Editing a nanobody against an HD domain protein

The surface this nanobody covers, on an HD domain-containing protein from Methylocystaceae, is a patch of helices and an adjoining loop, where hydrophobic side chains lie among charged ones. Every structure and binding outcome here is computed, with nothing measured experimentally.

Target: MSTIDRAIEIATEAHAGQTDKAGEPYILHPLRVAACLPEGEARIVGVLHDVVEDTPWTIEQLRAEGFSEAVLAGVDAVTRRDGESYGDFIVRAGRDPIGREVKIADLADNMDLSRLTEVTEKDRRRRVKYQGALALLS

Starting nanobody: QVQLQESGGGLVQAGGSLRLSCVASGRDFGVIIMVWFRQAPGKERKFVAAIFFGKLEFAESVKGRFTISRDNAKNTVHLQMNSLKPEDTAVYYCHSFTYRNFREYWGKGTQVTVSS

Predicted structure:
């Protein structure tokens, strides 16, 4: 079975060269998300939660790495599908117990505007969307 | 618990160089990523450079002038700052996450002053 160390290695390599809205290395986001989650499979999913969505990695590649089916289900639950409305995505993510915890932590990190040099109207609209998503998962 | 300690700051003339060090110490020496941030007076803290698993990332304002390296045996990261400009004047902070407890750590900072 693959470990938290392997998950961190994959995520740092996969997100290399990506930056967040504040211009910081993207990898800092999944690390902050993982820091809010309990040790074990949830923390592994927290580290990996954007790897499939934002990089060329696939669920099948993660399976080949030896991650558990619970980890794979959690990552899949928090990966938005083509043609899936945002509301349907949030409901589906909440059905997986690991996916729910991870998505709550992810939304909390995304709503933290204090790291932005300038807060735009687009940023405020995204925060409202995230607040709605968090209410659906609570 | 991990402690991060910066050193190597000081006063330097424009065009000069400085080498900063950040030493990680404590019971959990393993760090995931080592990041340098800087904060100019009255400004928000800004990303400078990072090193993780042999990958390097730099802010656009320092690309080509700064380099970063890691000595894993000593849990030390170095920031080599060349061709310094007055705009590089700031307190430089070291930042990291640790493997085992996933905790964020910040150093106390080291002052870099670049005179014209």
């Amino acid at each position: 079975m693959s470990t938290i160390d392997r998950a961190i290695e994959i995520a740092t390599e996969a997100h290399a060269g990506q930056t967040d809205k504040a211009g910081e290395p993207y990898i800092l986001h999944p690390l902050r998300v993982a820091a809010c989650l309990p040790e074990g499979e949830a923390r592994i999913v927290g580290v990996l939660h954007d790897v499939v969505e934002d990089t060329p990695w696939t669920i099948e590649q993660l399976r080949a790495e030896g991650f558990s089916e619970a980890v794979l289900a959690g990552v899949d639950a928090v990966t938005r599908r083509d043609g899936e409305s945002y509301g349907d995505f949030i409901v589906r993510a909440g059905r997986d117990p690991i996916g729910r915890e991870v998505k709550i932590a992810d939304l909390a990190d995304n709503m933290d505007l204090s790291r932005l040099t300038e807060v735009t109207e687009k940023d405020r609209r995204r925060r409202v969307k995230y607040q709605g998503a968090l209410a659906l998962l609570s | 618990q991990v402690q991060l300690q910066e050193s190597g700051g000081g006063l330097v003339q424009a065009g000069g160089s400085l080498r900063l060090s950040c030493v990680a110490s404590g019971r959990d020496f393993g760090v995931i990523i080592m990041v340098w941030f800087r904060q100019a007076p009255g400004k928000e803290r800004k990303f400078v450079a990072a090193i993780f698993f042999g990958k390097l990332e730099f802010a656009e304002s320092v690309k080509g002038r700064f380099t970063i390296s890691r000595d894993n045996a000593k849990n030390t990261v170095h920031l080599q700052m060349n061709s310094l400009k007055p705009e590089d004047t700031a307190v430089y902070y070291c930042h990291s996450f640790t493997y085992r407890n996933f905790r964020e750590y910040w150093g106390k900072g080291t002052q870099v002053t670049v005179s014209s």

Numbering runs sequentially along each chain, without an antibody scheme. Each variant makes edits to the baseline, the best binder so far.

What does F53R+K55I do in CDR2, where Phe53 rests on target Ile8, Glu9 and Thr12, and Lys55 grazes target Glu13? Prediction: the pair is beneficial and joins the baseline. Arg53 forms a salt bridge with target Glu9, while Ile55 meets target Glu13 and Ala16. Charge pairing, added packing or both could be responsible.

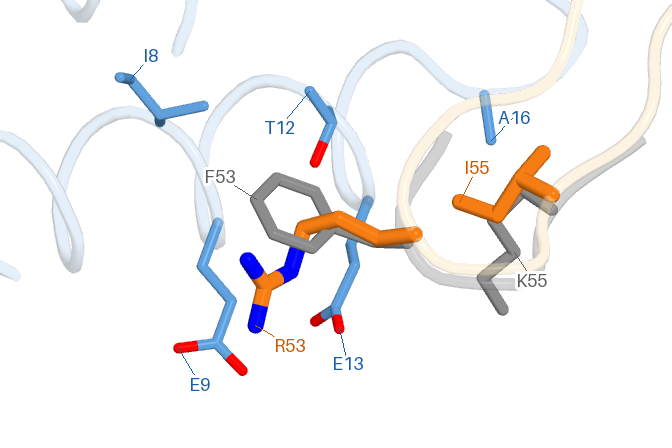
F53R+K55I beside target Glu9, Glu13 and Ala16, with old side chains gray, new ones orange and target residues blue. Each close-up shows one of several predicted models, with close polar atoms joined by dashes; the discussion ignores those that don't recur across predictions.

How does F52Y fare, adding a hydroxyl to the CDR2 ring that touches target Thr12 and Ile27? Prediction: it is beneficial and is carried forward. Tyr52 keeps both partners, while Arg53 gains target Thr12 and Ile55 loses target Glu13. These small shifts do not clearly explain the gain.

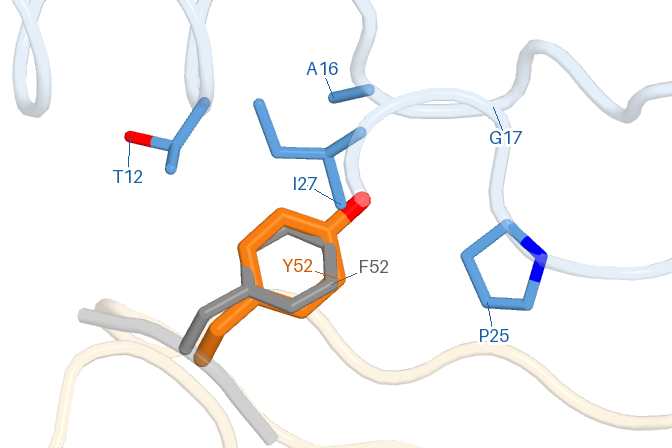
F52Y beside target Thr12 and Ile27.

What follows from I33L in CDR1, where Ile33 sits against target Leu28? Prediction: the edit is strongly deleterious. No reliable bound arrangement emerges. Leucine matches isoleucine in size but branches farther from the backbone, so shape probably matters here.

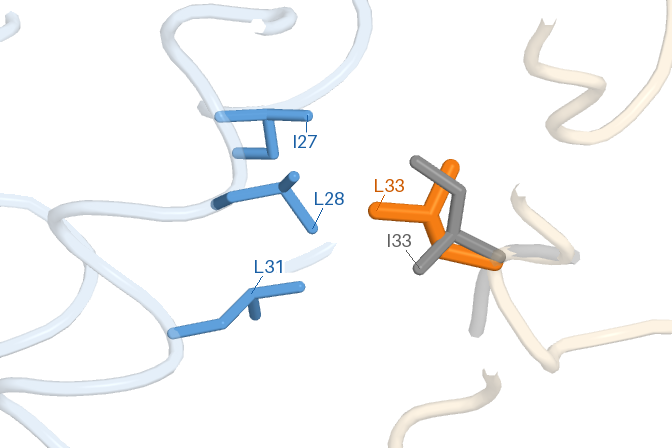
I33L laid onto the baseline pose, near target Leu28.

What about Y52L+E57Q in CDR2, where Tyr52 contacts target Thr12 and Ile27, and Glu57 touches target Pro25 and hydrogen-bonds to the backbone of target Gly17? Prediction: the pair is neutral, and the baseline stays. Both new residues preserve the packing, though the hydrogen bond goes and Arg53 leaves target Thr12. That bond appears dispensable here.

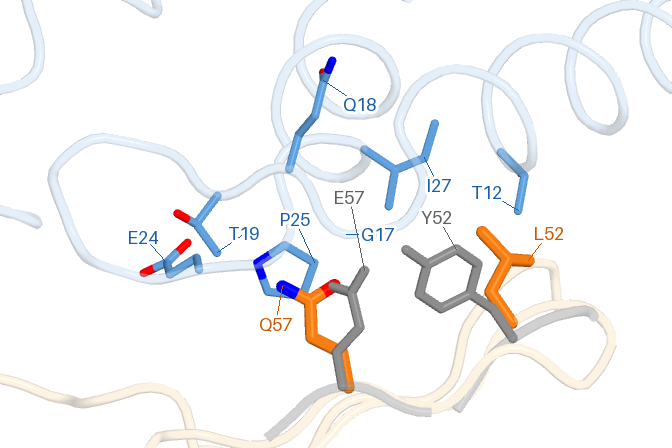
Y52L+E57Q among target Thr12, Gly17, Pro25 and Ile27.

Binder Tyr52 touches target Thr12 and Ile27, while CDR3's Phe102 nestles among target Ile4, Ile8, Leu31, Ala34, Ala35, Arg43 and Val47. What does Y52S+F102W do? Prediction: it is strongly deleterious. Trp102 keeps the same neighbours, but Ser52 only brushes target Thr12. Lost packing from the small serine or crowding by tryptophan could be the cause.

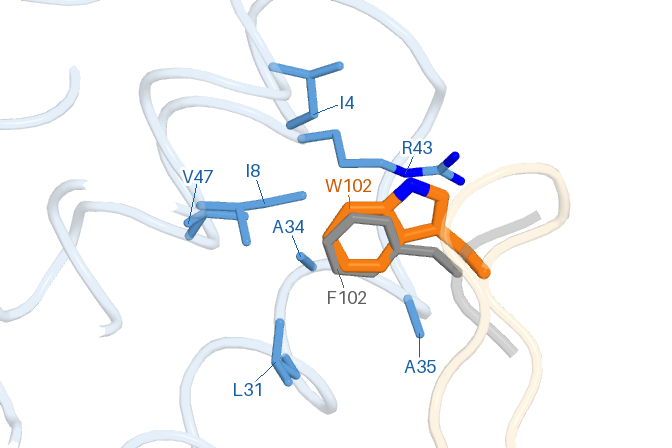
F102W among target Ile8, Leu31, Ala34 and Arg43.

How does I33L+E104Q fare, given that Ile33 contacts target Leu28 and CDR3's Glu104 scarcely reaches target Arg32? Prediction: this variant is strongly deleterious, leaving the binder's placement uncertain. I33L did the same alone, so the effect of removing the negative charge is unknown.

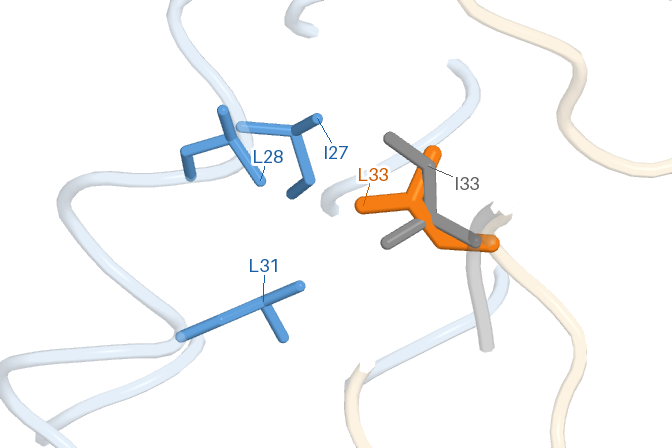
I33L overlaid on the baseline pose, near target Ile27, Leu28 and Leu31.

What if I33Y puts an aromatic ring where Ile33 meets target Leu28? Prediction: the result is deleterious. Tyr33 reaches target Thr12 and Ile27 as well as Leu28, but Ile32 loses target Leu31 and Tyr52 loses target Ile27. The ring may gain its contacts by displacing its neighbours.

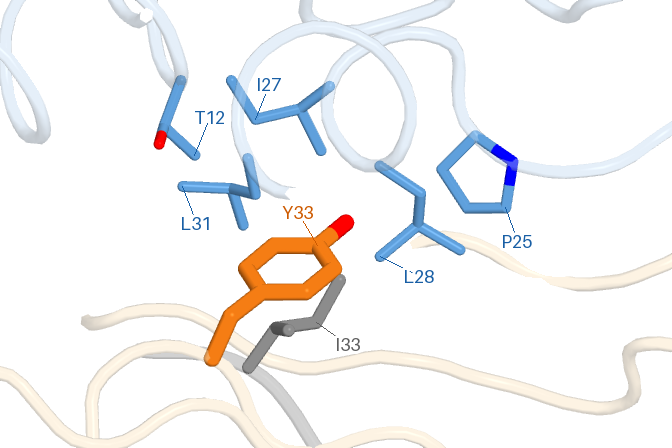
I33Y beside target Thr12, Ile27 and Leu28.

In CDR1, Ile32 lies against target Ile8 and Leu31, and Ile33 against target Leu28. What comes of I32L+I33L? Prediction: together they are strongly deleterious, with no dependable model of the complex. I33L could account for this alone, so Leu32 cannot be judged.

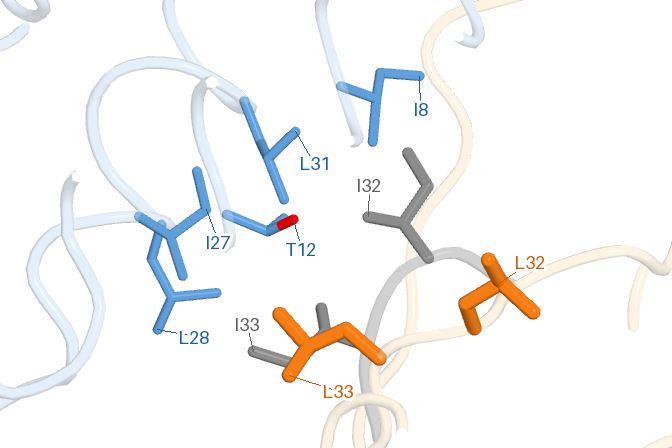
I32L+I33L laid onto the baseline pose, near target Ile8, Leu28 and Leu31.

What does Y52L do by itself, replacing the ring that contacts target Thr12 and Ile27? Prediction: it is neutral, and Tyr52 stays. Leu52 retains only target Thr12, while Arg53 trades that same residue for a salt bridge with target Asp5. A sizeable aliphatic side chain seems adequate in this baseline.

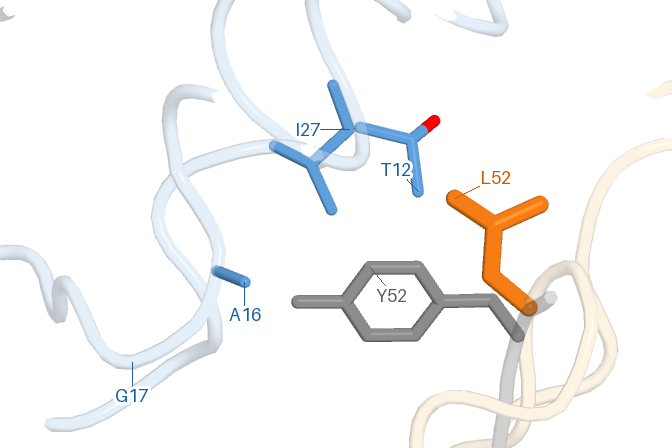
Y52L beside target Thr12 and Ile27.

How does F102P affect CDR3, where Phe102 fills the largely hydrophobic patch around target Ile8, Leu31 and Ala34? Prediction: the effect is strongly deleterious, and the binder finds no convincing position. Proline removes the ring and restricts the backbone, either of which could undo the fit.

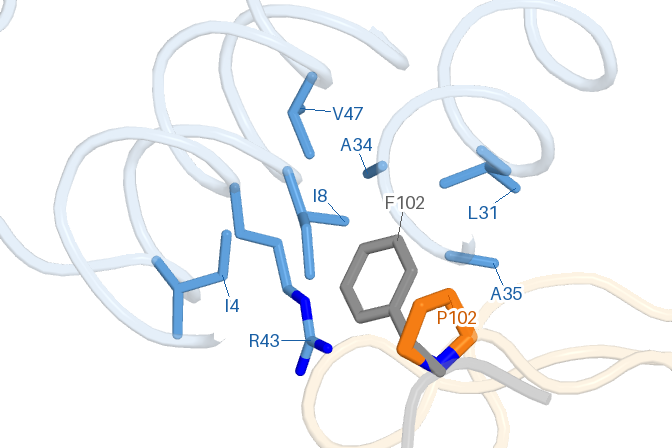
F102P overlaid on the baseline pose, among target Ile8, Leu31 and Ala34.

What about R53K+F97M, when Arg53 touches target Glu9 and Thr12, and CDR3's Phe97 touches target Leu31 and Arg32? Prediction: the combination is strongly deleterious. Lys53 makes a salt bridge with target Glu9 but lacks arginine's packing, and Met97 keeps only target Leu31. Thinner packing at either site may be to blame.

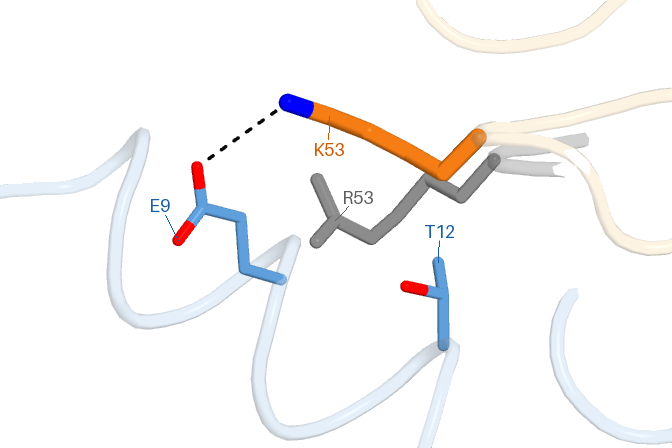
R53K beside target Glu9 and Thr12.

What happens with Y99P in CDR3, where Tyr99 leans on target Ile8? Prediction: it is strongly deleterious, yielding no trustworthy complex. Proline probably sacrifices the ring's contact and may also bend the loop.

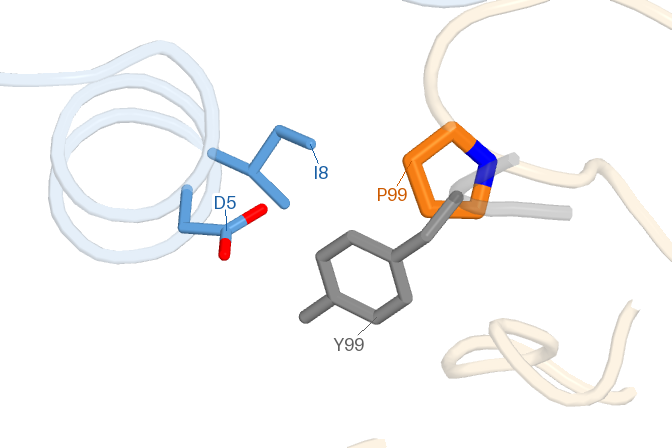
Y99P laid onto the baseline pose, near target Asp5 and Ile8.

How does I32N fare, placing an amide where Ile32 meets target Ile8 and Leu31? Prediction: the swap is strongly deleterious. The bound position becomes uncertain, plausibly because these hydrophobic partners offer asparagine no side-chain hydrogen bonds to replace those it makes with water.

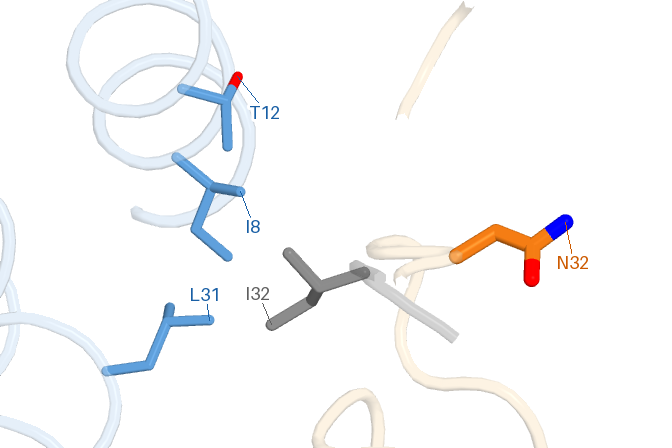
I32N overlaid on the baseline pose, near target Ile8 and Leu31.

And I32F, which offers target Ile8 and Leu31 a ring in place of that isoleucine? Prediction: this is deleterious. Phe32 keeps both partners, but neighbouring Ile33 loses target Leu28, suggesting that extra bulk disturbs how CDR1 sits.

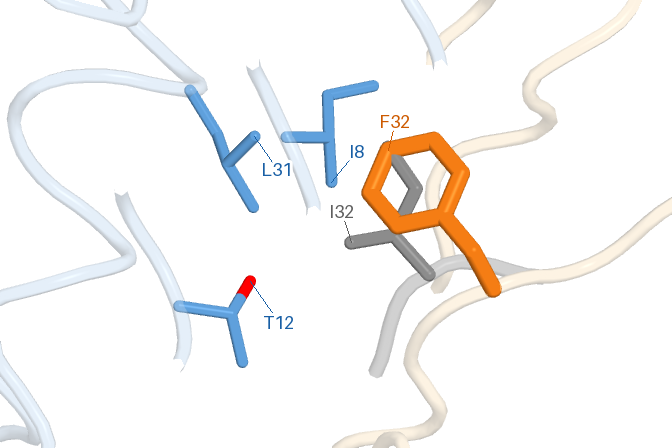
I32F beside target Ile8 and Leu31.

What does Y52I+F97Y do, with Tyr52 against target Thr12 and Ile27, and Phe97 against target Leu31 and Arg32? Prediction: the pair is strongly deleterious. Ile52 retains only target Thr12 and Tyr97 only target Leu31, which binder Ile32 no longer touches. The lost packing may explain the result, but this variant cannot separate the edits.

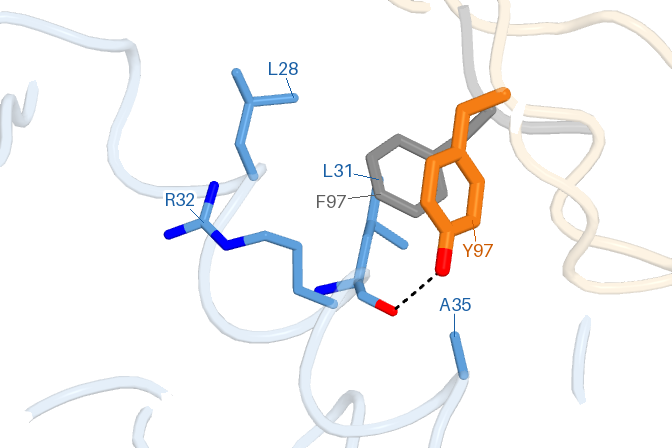
F97Y beside target Leu31 and Arg32.

What of R103Y, at a CDR3 arginine with no lasting target contact? Prediction: it is strongly deleterious. Tyr103 makes no consistent contact either, so the interface offers no explanation.

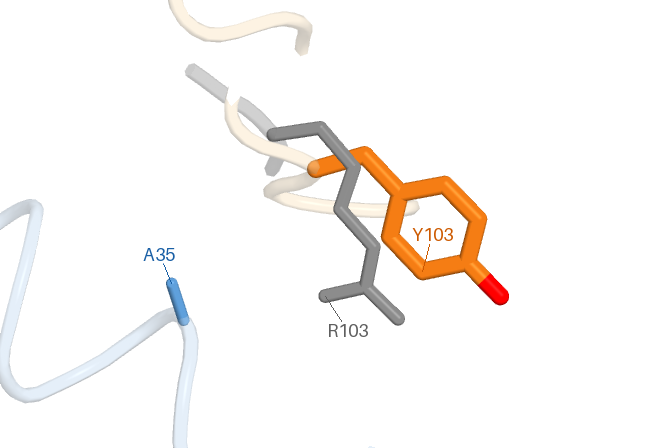
R103Y with target Ala35.

How does F97Y fare alone, adding a hydroxyl to the ring against target Leu31 and Arg32? Prediction: the edit is beneficial and enters the baseline. Tyr97 keeps both partners and adds target Leu28. Binder Val35 also reaches target Leu28, and binder Ile33 and Ala50 reach target Pro25. Meanwhile, Arg53 stops packing against target Glu9, Glu57 loses its bond to target Gly17, and Phe102 leaves target Ile4. The binder seems to settle closer around target Pro25 and Leu28, and the earlier pair's loss probably involved Ile52, alone or in combination.

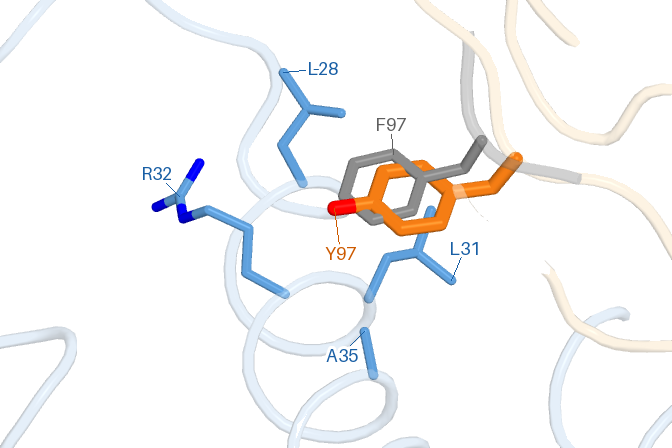
F97Y beside target Leu28, Leu31 and Arg32.

Binder Tyr52 now touches target Pro25 and Ile27 and hydrogen-bonds to the backbone of target Gly17, while the backbone of CDR3's Arg100 bonds to target Asp5. What does Y52F+R100Y do? Prediction: it is strongly deleterious. Phe52 shifts to target Glu9 and Thr12, and Tyr100 has no stable partner. Both hydrogen bonds vanish, and either loss could matter, though the earlier F52Y result also favors the hydroxyl.

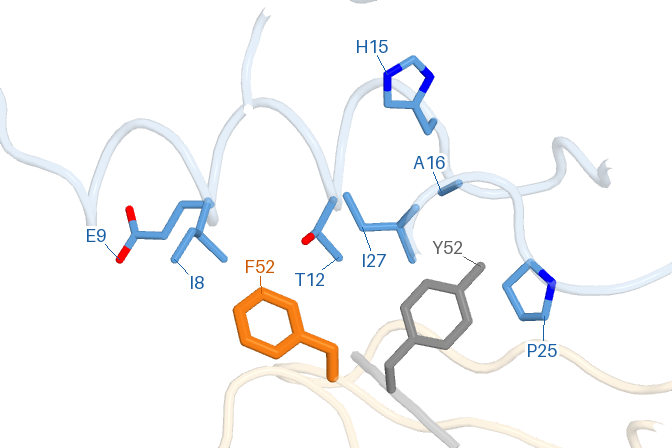
Y52F among target Glu9, Thr12, Pro25 and Ile27.

The best design overall is F52Y+F53R+K55I+F97Y. This combination is predicted to be strongly beneficial relative to the start, with a confidently modelled interface.

Final nanobody: QVQLQESGGGLVQAGGSLRLSCVASGRDFGVIIMVWFRQAPGKERKFVAAIYRGILEFAESVKGRFTISRDNAKNTVHLQMNSLKPEDTAVYYCHSYTYRNFREYWGKGTQVTVSS

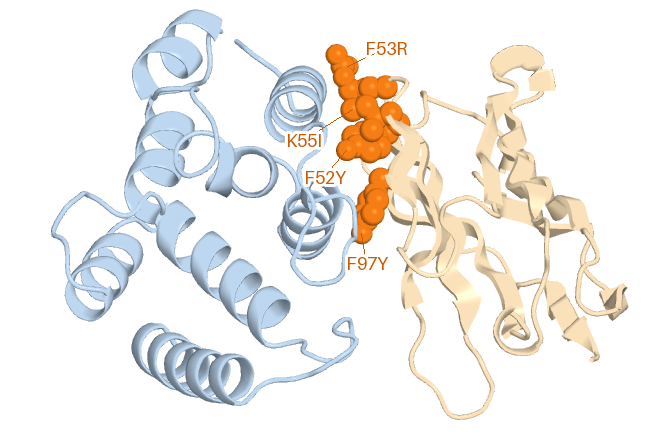
The final complex, with the target pale blue, the binder pale orange and the changed side chains as orange spheres.

The predictions favor a binder that covers the target's hydrophobic helical patch, around Ile8, Leu28 and Leu31, with isoleucines at 32 and 33 and the rings of Tyr97, Tyr99 and Phe102. They favor tyrosine at 52, which can both pack and hydrogen-bond to the target's loop, although leucine is neutral before F97Y. Binder Arg53 and Ile55 are favored as a pair, with the positive charge ending up by target Glu13 and the hydrophobic side chain on target Ala16. Framework Phe37, Lys46 and Phe47 also contact target loops but are untested.

The predictions argue against asparagine or phenylalanine at binder position 32, leucine or tyrosine at 33, proline at 99 or 102, and tyrosine at 103. Serine and isoleucine at 52 also look risky, though each appears only alongside another edit.